The surface that this nanobody covered was a largely acidic patch of strands and loops on a translation elongation factor-like protein. It offered aspartate and glutamate side chains, exposed backbone for hydrogen bonding, and a little nonpolar surface.

The target, possibly a single domain of that protein, read: MEEEQAQKDFGEEVGKVTHFFANINVAVIKLTEGELEDGDTIRIKGATTDFEQDVKSMQIDHEDIEKAEKGQEFGMKVKDRVRKHDKVYKT

The starting nanobody read: QLQLVESGGGLVQAGGSMRLSCAASGSIYKKRIGWHRQAPGKQRELVAAIKREEITYDDSVKGRFTISRDNTKNTVYLQMNSLKVEDTAVYYCARLRSSNPKAYYWGQGTQVTVSS

Computed backbone of the complex, before any changes:
Amino acid sequence: MEEEQAQKDFGEEVGKVTHFFANINVAVIKLTEGELEDGDTIRIKGATTDFEQDVKSMQIDHEDIEKAEKGQEFGMKVKDRVRKHDKVYKT
Amino acid sequence: QLQLVESGGGLVQAGGSMRLSCAASGSIYKKRIGWHRQAPGKQRELVAAIKREEITYDDSVKGRFTISRDNTKNTVYLQMNSLKVEDTAVYYCARLRSSNPKAYYWGQGTQVTVSS
């Protein structure tokens, strides 16, 4: 649940989860603002989700990418379950 | 992409020491940066890498080589002590993937030659 949460200082909101492949723990993330690089730290937060992790193993079309830019949709391994619409913050 | 420029290589006698430097054109704290080497006739192999506070060494250099980083100078160092002839190689600084030792890109390389 969560419709609207009070904005806390979690860092810059950069995207959202659009899909999750539970069997391989891969989130699909659409970047809506800013950019992410391999090695950045992100927080993924939603009604049932709240954790931080490093950005690593980002892929588009099965190719590893060093950097994701605004408008791109990419896959990334995540350490815990995420859900569609969970927000992604760059910390 | 970061520019990575290696320096510090050269000729050294076995048992000696040498420090390599890798100057980067931008911030490196969050990025996995490291050193690979390629001896004649051999495949390029990971030597050491650093990302944030995490450091990795190849077993063949543990205890002899030390990787470090100066975030204000955006520079990664490889201190090589107790050098052996088998350490002779071209040493490459690289921007590495966070999840495995493969590189996104390399510097130009610097030759290290250890003579007996």
């Amino acid at each position: 649940m969560e419709e609207e949460q009070a904005q806390k200082d979690f860092g810059e909101e950069v995207g959202k989860v659009t899909h999750f492949f539970a069997n391989i723990n891969v989130a699909v993330i659409k970047l809506t603002e800013g950019e992410l690089e391999d090695g950045d730290t992100i927080r993924i937060k939603g009604a049932t989700t709240d954790f931080e992790q490093d950005v690593k193993s980002m892929q588009i079309d099965h190719e590893d990418i060093e950097k994701a830019e605004k408008g791109q949709e990419f896959g990334m391994k995540v350490k815990d379950r995420v859900r569609k619409h969970d927000k992604v913050y760059k910390t | 992409q970061l520019q990575l420029v290696e320096s510090g290589g050269g000729l050294v006698q076995a048992g000696g020491s040498m420090r390599l430097s890798c100057a980067a054109s931008g911030s490196i704290y969050k990025k996995r940066i490291g050193w690979h080497r390629q001896a004649p006739g051999k495949q390029r192999e990971l030597v050491a890498a650093i990302k944030r506070e995490e450091i990795t060494y190849d077993d063949s250099v543990k205890g002899r080589f030390t990787i470090s980083r100066d975030n204000t100078k955006n520079t990664v160092y490889l201190q090589m002590n107790s050098l052996k002839v088998e350490d002779t190689a071209v040493y490459y600084c690289a921007r590495l993937r966070s999840s495995n030792p493969k590189a996104y890109y390399w510097g130009q390389g610097t030759q290290v030659t250890v003579s007996s």

Every structure and every change in binding here was computed by a predictive model, not measured. Residues were numbered sequentially along each chain, not by an antibody scheme.

At the start, the binder's K31 in CDR1 paired with target E37, and its K51 and R52 in CDR2 with target D54. From CDR3, R95 and R97 formed salt bridges with target E66 and D64, respectively, while S98 and Y104 hydrogen-bonded to target D38. Each trial mutated the best binder so far, which I'll call the parent.

Trial 1 was R52L/S98T/S99M. Besides reaching D54, binder R52 had hydrogen-bonded to target T41 and the G39 backbone. S98 had contacted target D38 and K56, and S99 had grazed target S57. Compared with the parent, the variant was predicted to lose much of its affinity, and no reliable complex emerged. Removing arginine's polar network was a plausible cause, though the mutations were not separated.

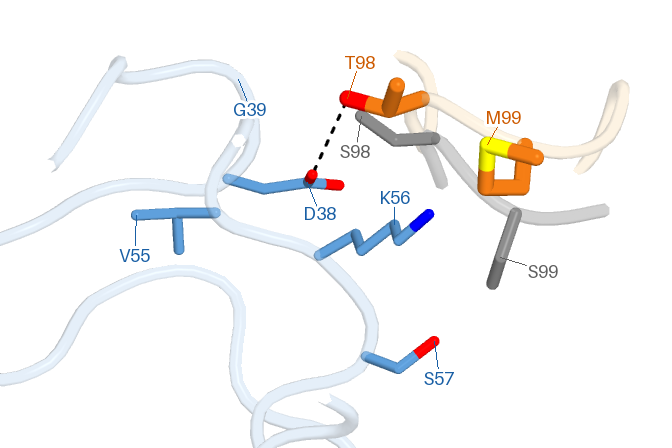
Binder mutations S98T and S99M, with old side chains gray and new ones orange, beside target D38, K56 and S57 in blue. Here and below, any dashes link polar atoms that lie close in one sampled model; the text goes by what most predictions agree on, which may be fewer bonds.

In trial 2 we come to K51R/Y104W. K51 had paired with target D54, while Y104 had rested on target D38, I65 and E66, hydrogen-bonding to D38 and the I65 backbone. Predicted binding was enhanced, and this became the parent. R51 kept the salt bridge and added a hydrogen bond to the target's G39 backbone. W104 gave up the bond to I65, kept the one to D38, and extended its packing to target D64. Arginine's extra donors, the broader indole ring, or both may have helped.

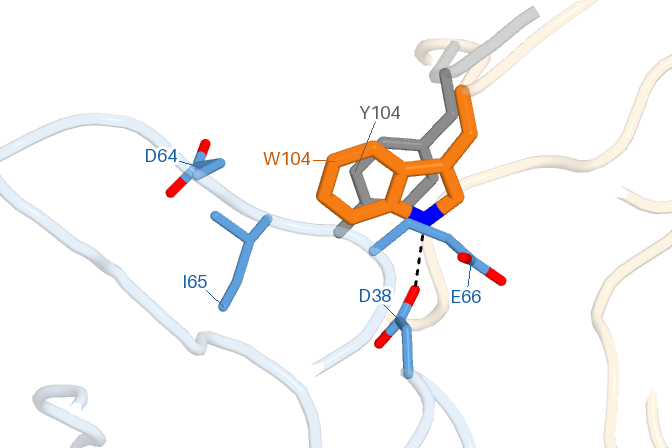
Binder Y104W beside target D38, D64, I65 and E66.

The change in trial 3 was K31Y/S98D. K31 had paired with target E37, and S98 had hydrogen-bonded to target D38 and G39. The modelled hold on the target? Far looser. Y31 still met E37 through a hydrogen bond and packing, and binder K30 gained salt bridges to target E37 and D40. But D98 put a negative charge near target D38, and binder W104 lost its hydrogen bond there. Repulsion between carboxylates seemed a likely contributor.

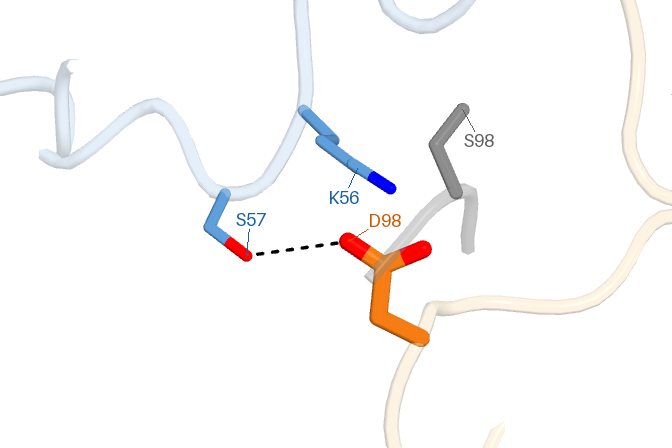
Binder S98D near target K56 and S57, with the old binder laid onto the new pose.

Trial 4 swapped in R97N/S98K/Y105F, where R97 had paired with target D64, S98 had bonded to target D38, and Y105 had brushed target E66. The nanobody ended up a much weaker binder in the prediction. K98 found a salt bridge with target D54, but N97 scarcely reached D64, F105 made no lasting contact, and binder R52 lost its bond to target G39. The new charge pair apparently could not cover those losses.

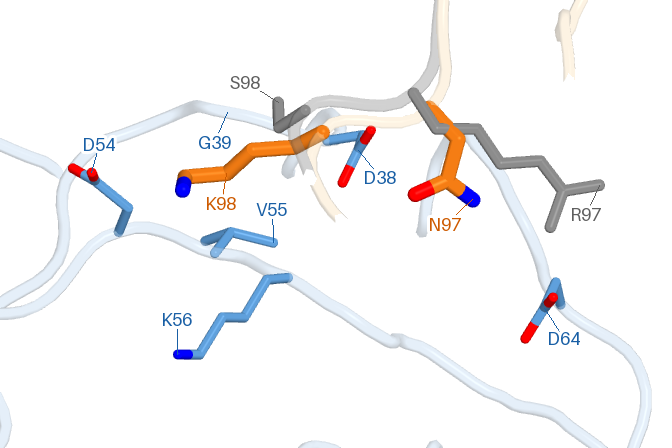
Binder S98K and R97N with target D38, D54, K56 and D64.

Trial 5, P101G/W104R, replaced a proline with no stable target contact and the tryptophan lying across target D38, D64, I65 and E66. The computed verdict was that it bound far worse, with no dependable pose to inspect. Arginine might seem suited to so acidic a spot, but it probably could not replace the ring's packing. Glycine may also have loosened the loop.

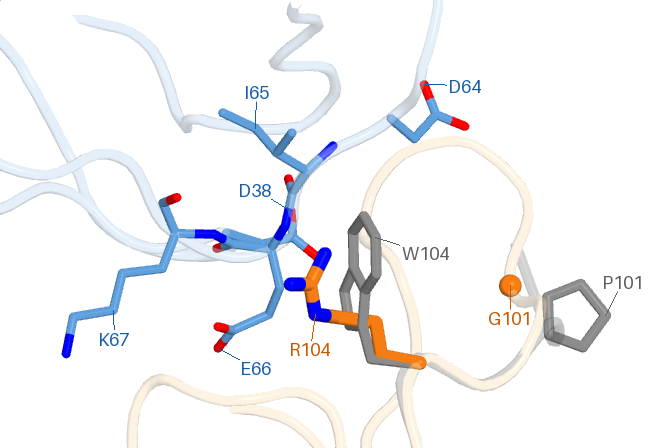
Binder W104R and P101G, laid onto the parent's pose, near target D38, D64, I65 and E66.

Trial 6 was K30H/R51K. K30 had only skimmed target G39, D40 and T91, whereas R51 had engaged target D54 and the G39 backbone. Relative to the parent, the pair was predicted to reduce affinity. H30 remained peripheral, and K51 merely leaned on G39, with neither polar interaction. That suggested arginine was the more dependable partner for D54, although lysine had reached it in the starting design.

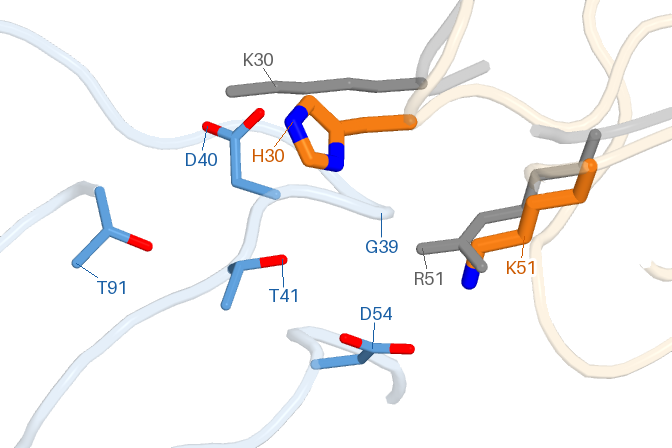
Binder K30H and R51K with target G39, D40, T41, D54 and T91.

Trial 7 examined S98A/A103P/W104F. S98 and W104 had both hydrogen-bonded to target D38, while A103 had no regular partner. Predicted binding was essentially unaffected, so the parent stayed. A98 kept its backbone bond to D38, and F104 covered the same target residues as tryptophan without its hydrogen bond. Meanwhile, binder S99 bonded to the target's K56 backbone, and binder Y105 settled against target E66. Those gains may have offset the lost side-chain bonds.

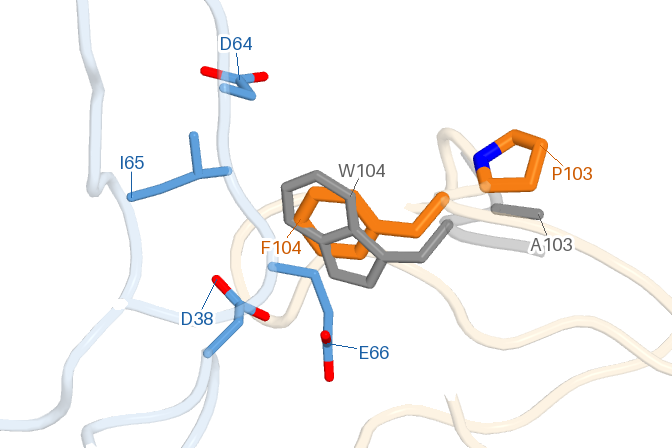
Binder W104F and A103P with target D38, D64, I65 and E66.

For trial 8, the change was K30H/R97T/W104R. It altered a light contact near target D40, the salt bridge to target D64, and the ring over target I65 and its neighbours. The expected effect on the binder's grip was a severe loosening, and the complex could not be placed with confidence. Losing both a charge pair and aromatic packing around D64 offered a reasonable explanation.

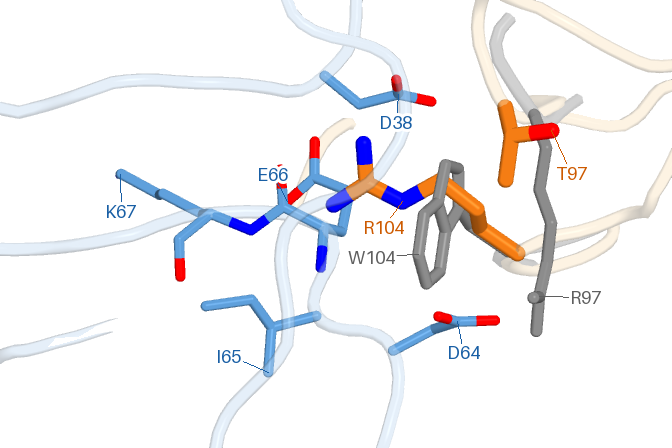
Binder W104R and R97T, superimposed on the parent's pose, near target D38, D64, I65 and E66.

Trial 9 brought in R97K/S98K/W104H, at positions that had together held target D38, K56 and the stretch from D64 to E66. The result was predicted to be a far weaker binder, with no trustworthy arrangement on the target. Lysine preserved the charge at 97 and histidine an aromatic ring at 104, so reach and ring size may have mattered too, though K98 could equally have been responsible.

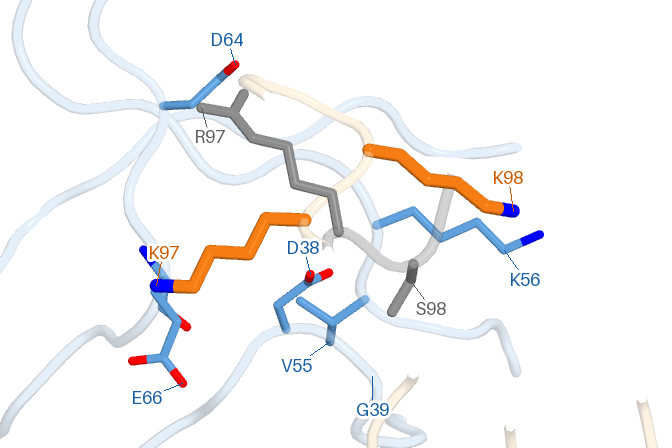
Binder S98K and R97K, laid onto the parent's pose, near target D38, K56, D64 and E66.

Trial 10 took S98D alone, replacing the serine that had bonded to target D38 and G39 and rested against K56. By the calculation, this made the nanobody bind far worse. No convincing pose remained, but this time the effect belonged to a single mutation. A carboxylate near target D38 and D54 was probably repelled, which supported our reading of trial 3.

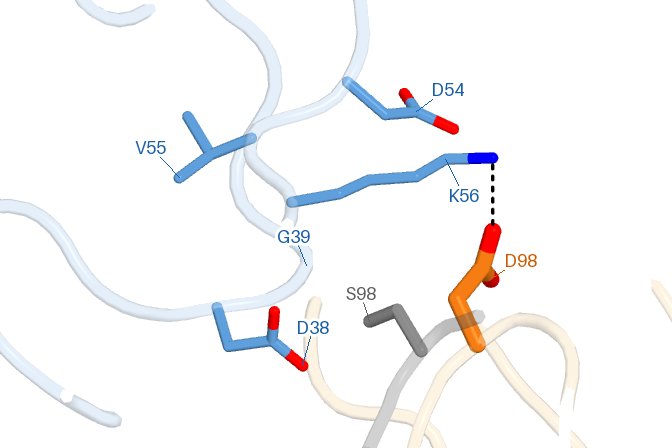
Binder S98D among target D38, G39, D54, V55 and K56.

Trial 11 was R51T/S99F. R51 had held target D54 and G39, and S99 had just grazed target K56. Against the parent, affinity was predicted to fall. F99 gained packing on target S57 and D64, but T51 made no persistent contact, and binder R52 lost its bond to G39. Threonine, short and uncharged, presumably surrendered more than the new ring supplied.

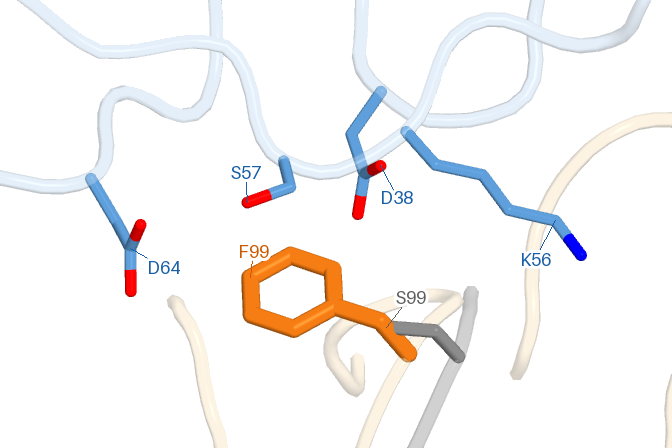
Binder S99F with target D38, K56, S57 and D64.

With trial 12 we turn to P101N, at a CDR3 position that had no sustained contact with the target. Modelled binding was enhanced, and the mutation joined K51R/Y104W in the parent. N101 had no sustained contact either, so the contacts did not explain the gain. Releasing proline's backbone constraint might have let the loop sit more comfortably.

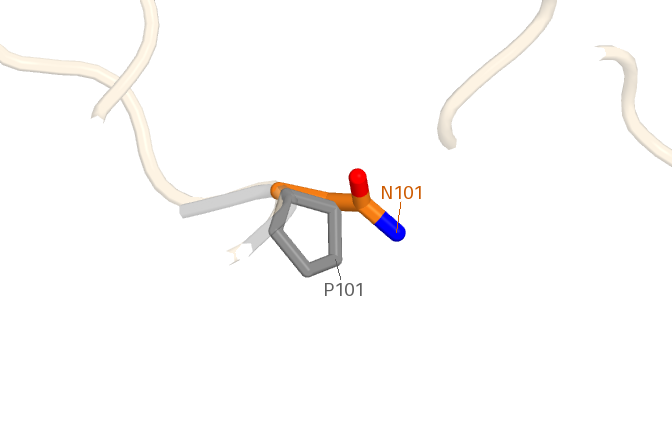
Binder P101N, with no target residue close enough to be drawn.

The change in trial 13 was R51K/R52G/W104F. The arginines had together engaged target G39, T41 and D54, and the tryptophan had bonded to target D38 while covering D64 through E66. And the predicted hold? Much looser, with no well-defined complex. Both CDR2 and CDR3 had lost hydrogen-bond donors, so this trial could not assign the damage to either loop.

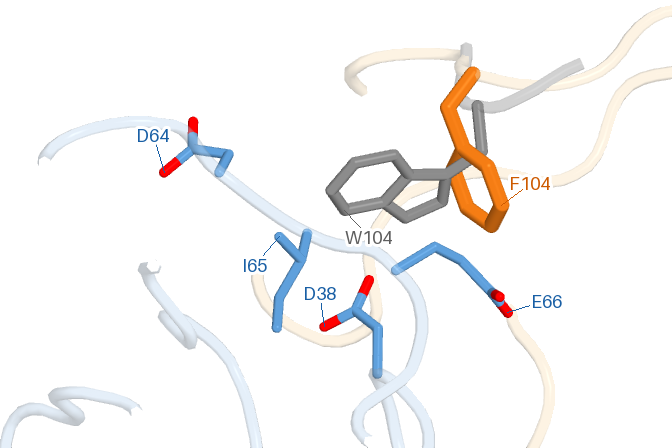
Binder W104F, overlaid on the parent's pose, beside target D38, D64, I65 and E66.

Trial 14 swapped in W104F by itself, removing the indole that had bonded to target D38 and spanned the nearby loop. The nanobody came out a far weaker predicted binder, without a credible pose. Phenylalanine is smaller and has no side-chain donor, which may have mattered. Recall, though, that it was tolerated in trial 7, alongside S98A/A103P and with P101 still present. Its cost apparently depended on the rest of CDR3.

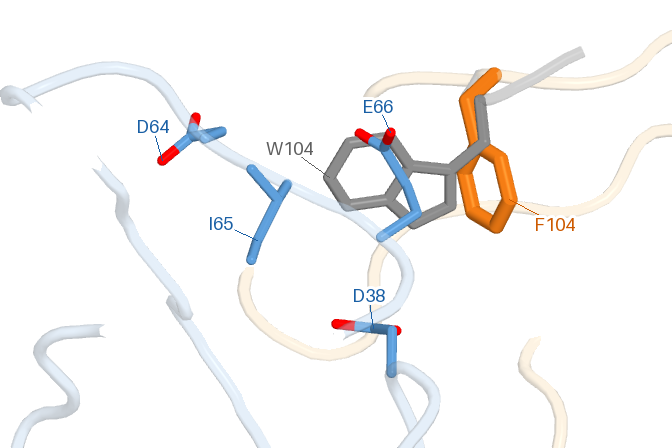
Binder W104F with target D38, D64, I65 and E66.

Trial 15 was S98L/K102R/A103P. S98 had bonded to target D38 through both backbone and side chain and touched target K56, while K102 and A103 had no consistent target contacts. The computed verdict was better binding, and all three mutations were carried forward. L98 kept the backbone bond and packed against target G39, D54 and K56, although binder R52 lost its bond to G39. R102 and P103 still lacked stable contacts. Leucine's wider packing may have outweighed the lost hydroxyl, but proline could also have stiffened the loop, and no mutation was isolated.

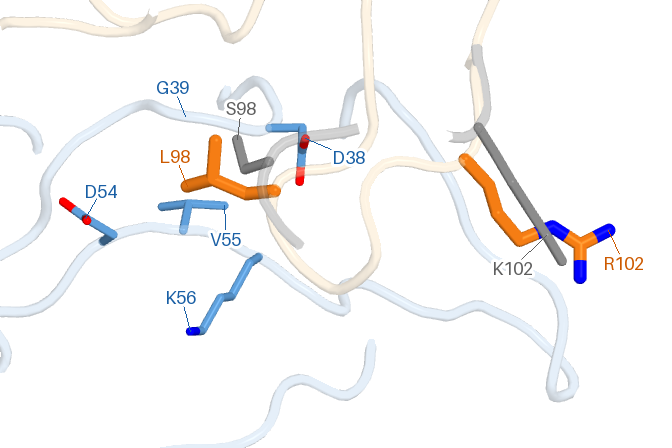
Binder S98L and K102R with target D38, G39, D54 and K56.

Trial 16 was S99A, at a serine that had lightly brushed target K56 and S57. Compared with the parent, it was predicted to leave affinity about the same, and it was not kept. A99 rested against K56, and the serine hydroxyl seemed to have contributed little in this setting.

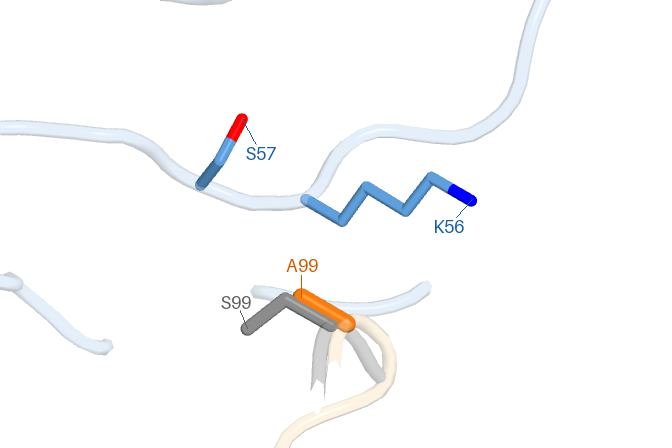
Binder S99A beside target K56 and S57.

The best design was therefore the one from trial 15, carrying K51R/S98L/P101N/K102R/A103P/Y104W. It had a confidently modelled interface and was predicted to bind far better than the starting nanobody.

Its sequence read: QLQLVESGGGLVQAGGSMRLSCAASGSIYKKRIGWHRQAPGKQRELVAAIRREEITYDDSVKGRFTISRDNTKNTVYLQMNSLKVEDTAVYYCARLRLSNNRPWYWGQGTQVTVSS

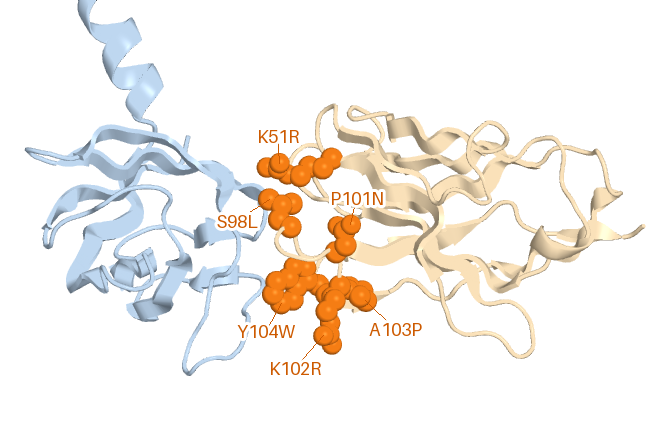
The final complex, with the target pale blue, the binder pale orange, and side chains that differ from the start as orange spheres.

So what did this target want from a binder? The predictions favored positive side chains placed to meet its acids: binder K31 at target E37, R51 at D54, R95 at E66 and R97 at D64. Binder R52 added a hydrogen bond to target T41, and binder K30 one to the target's T91 backbone. That picture rested on contacts and combined mutations, since none of these positions was changed alone and R95 was never changed.

Around target D38, the predictions favored a broad aromatic ring with a hydrogen-bond donor at binder position 104, and an uncharged residue at 98 whose backbone could bond to D38. Tryptophan and leucine filled those roles in the best design. Asparagine was preferred to proline at 101, even without lasting target contact.

They disfavored aspartate at binder position 98, and combinations that put lysine there, shortened the arginines at 51, 52 or 97, or placed arginine or histidine at 104. Phenylalanine at 104 was risky, being tolerated in only one loop context. Even on this acidic surface, the predictions favored positive charge only as part of a good fit, with the packing and hydrogen bonds around target D38 kept in place.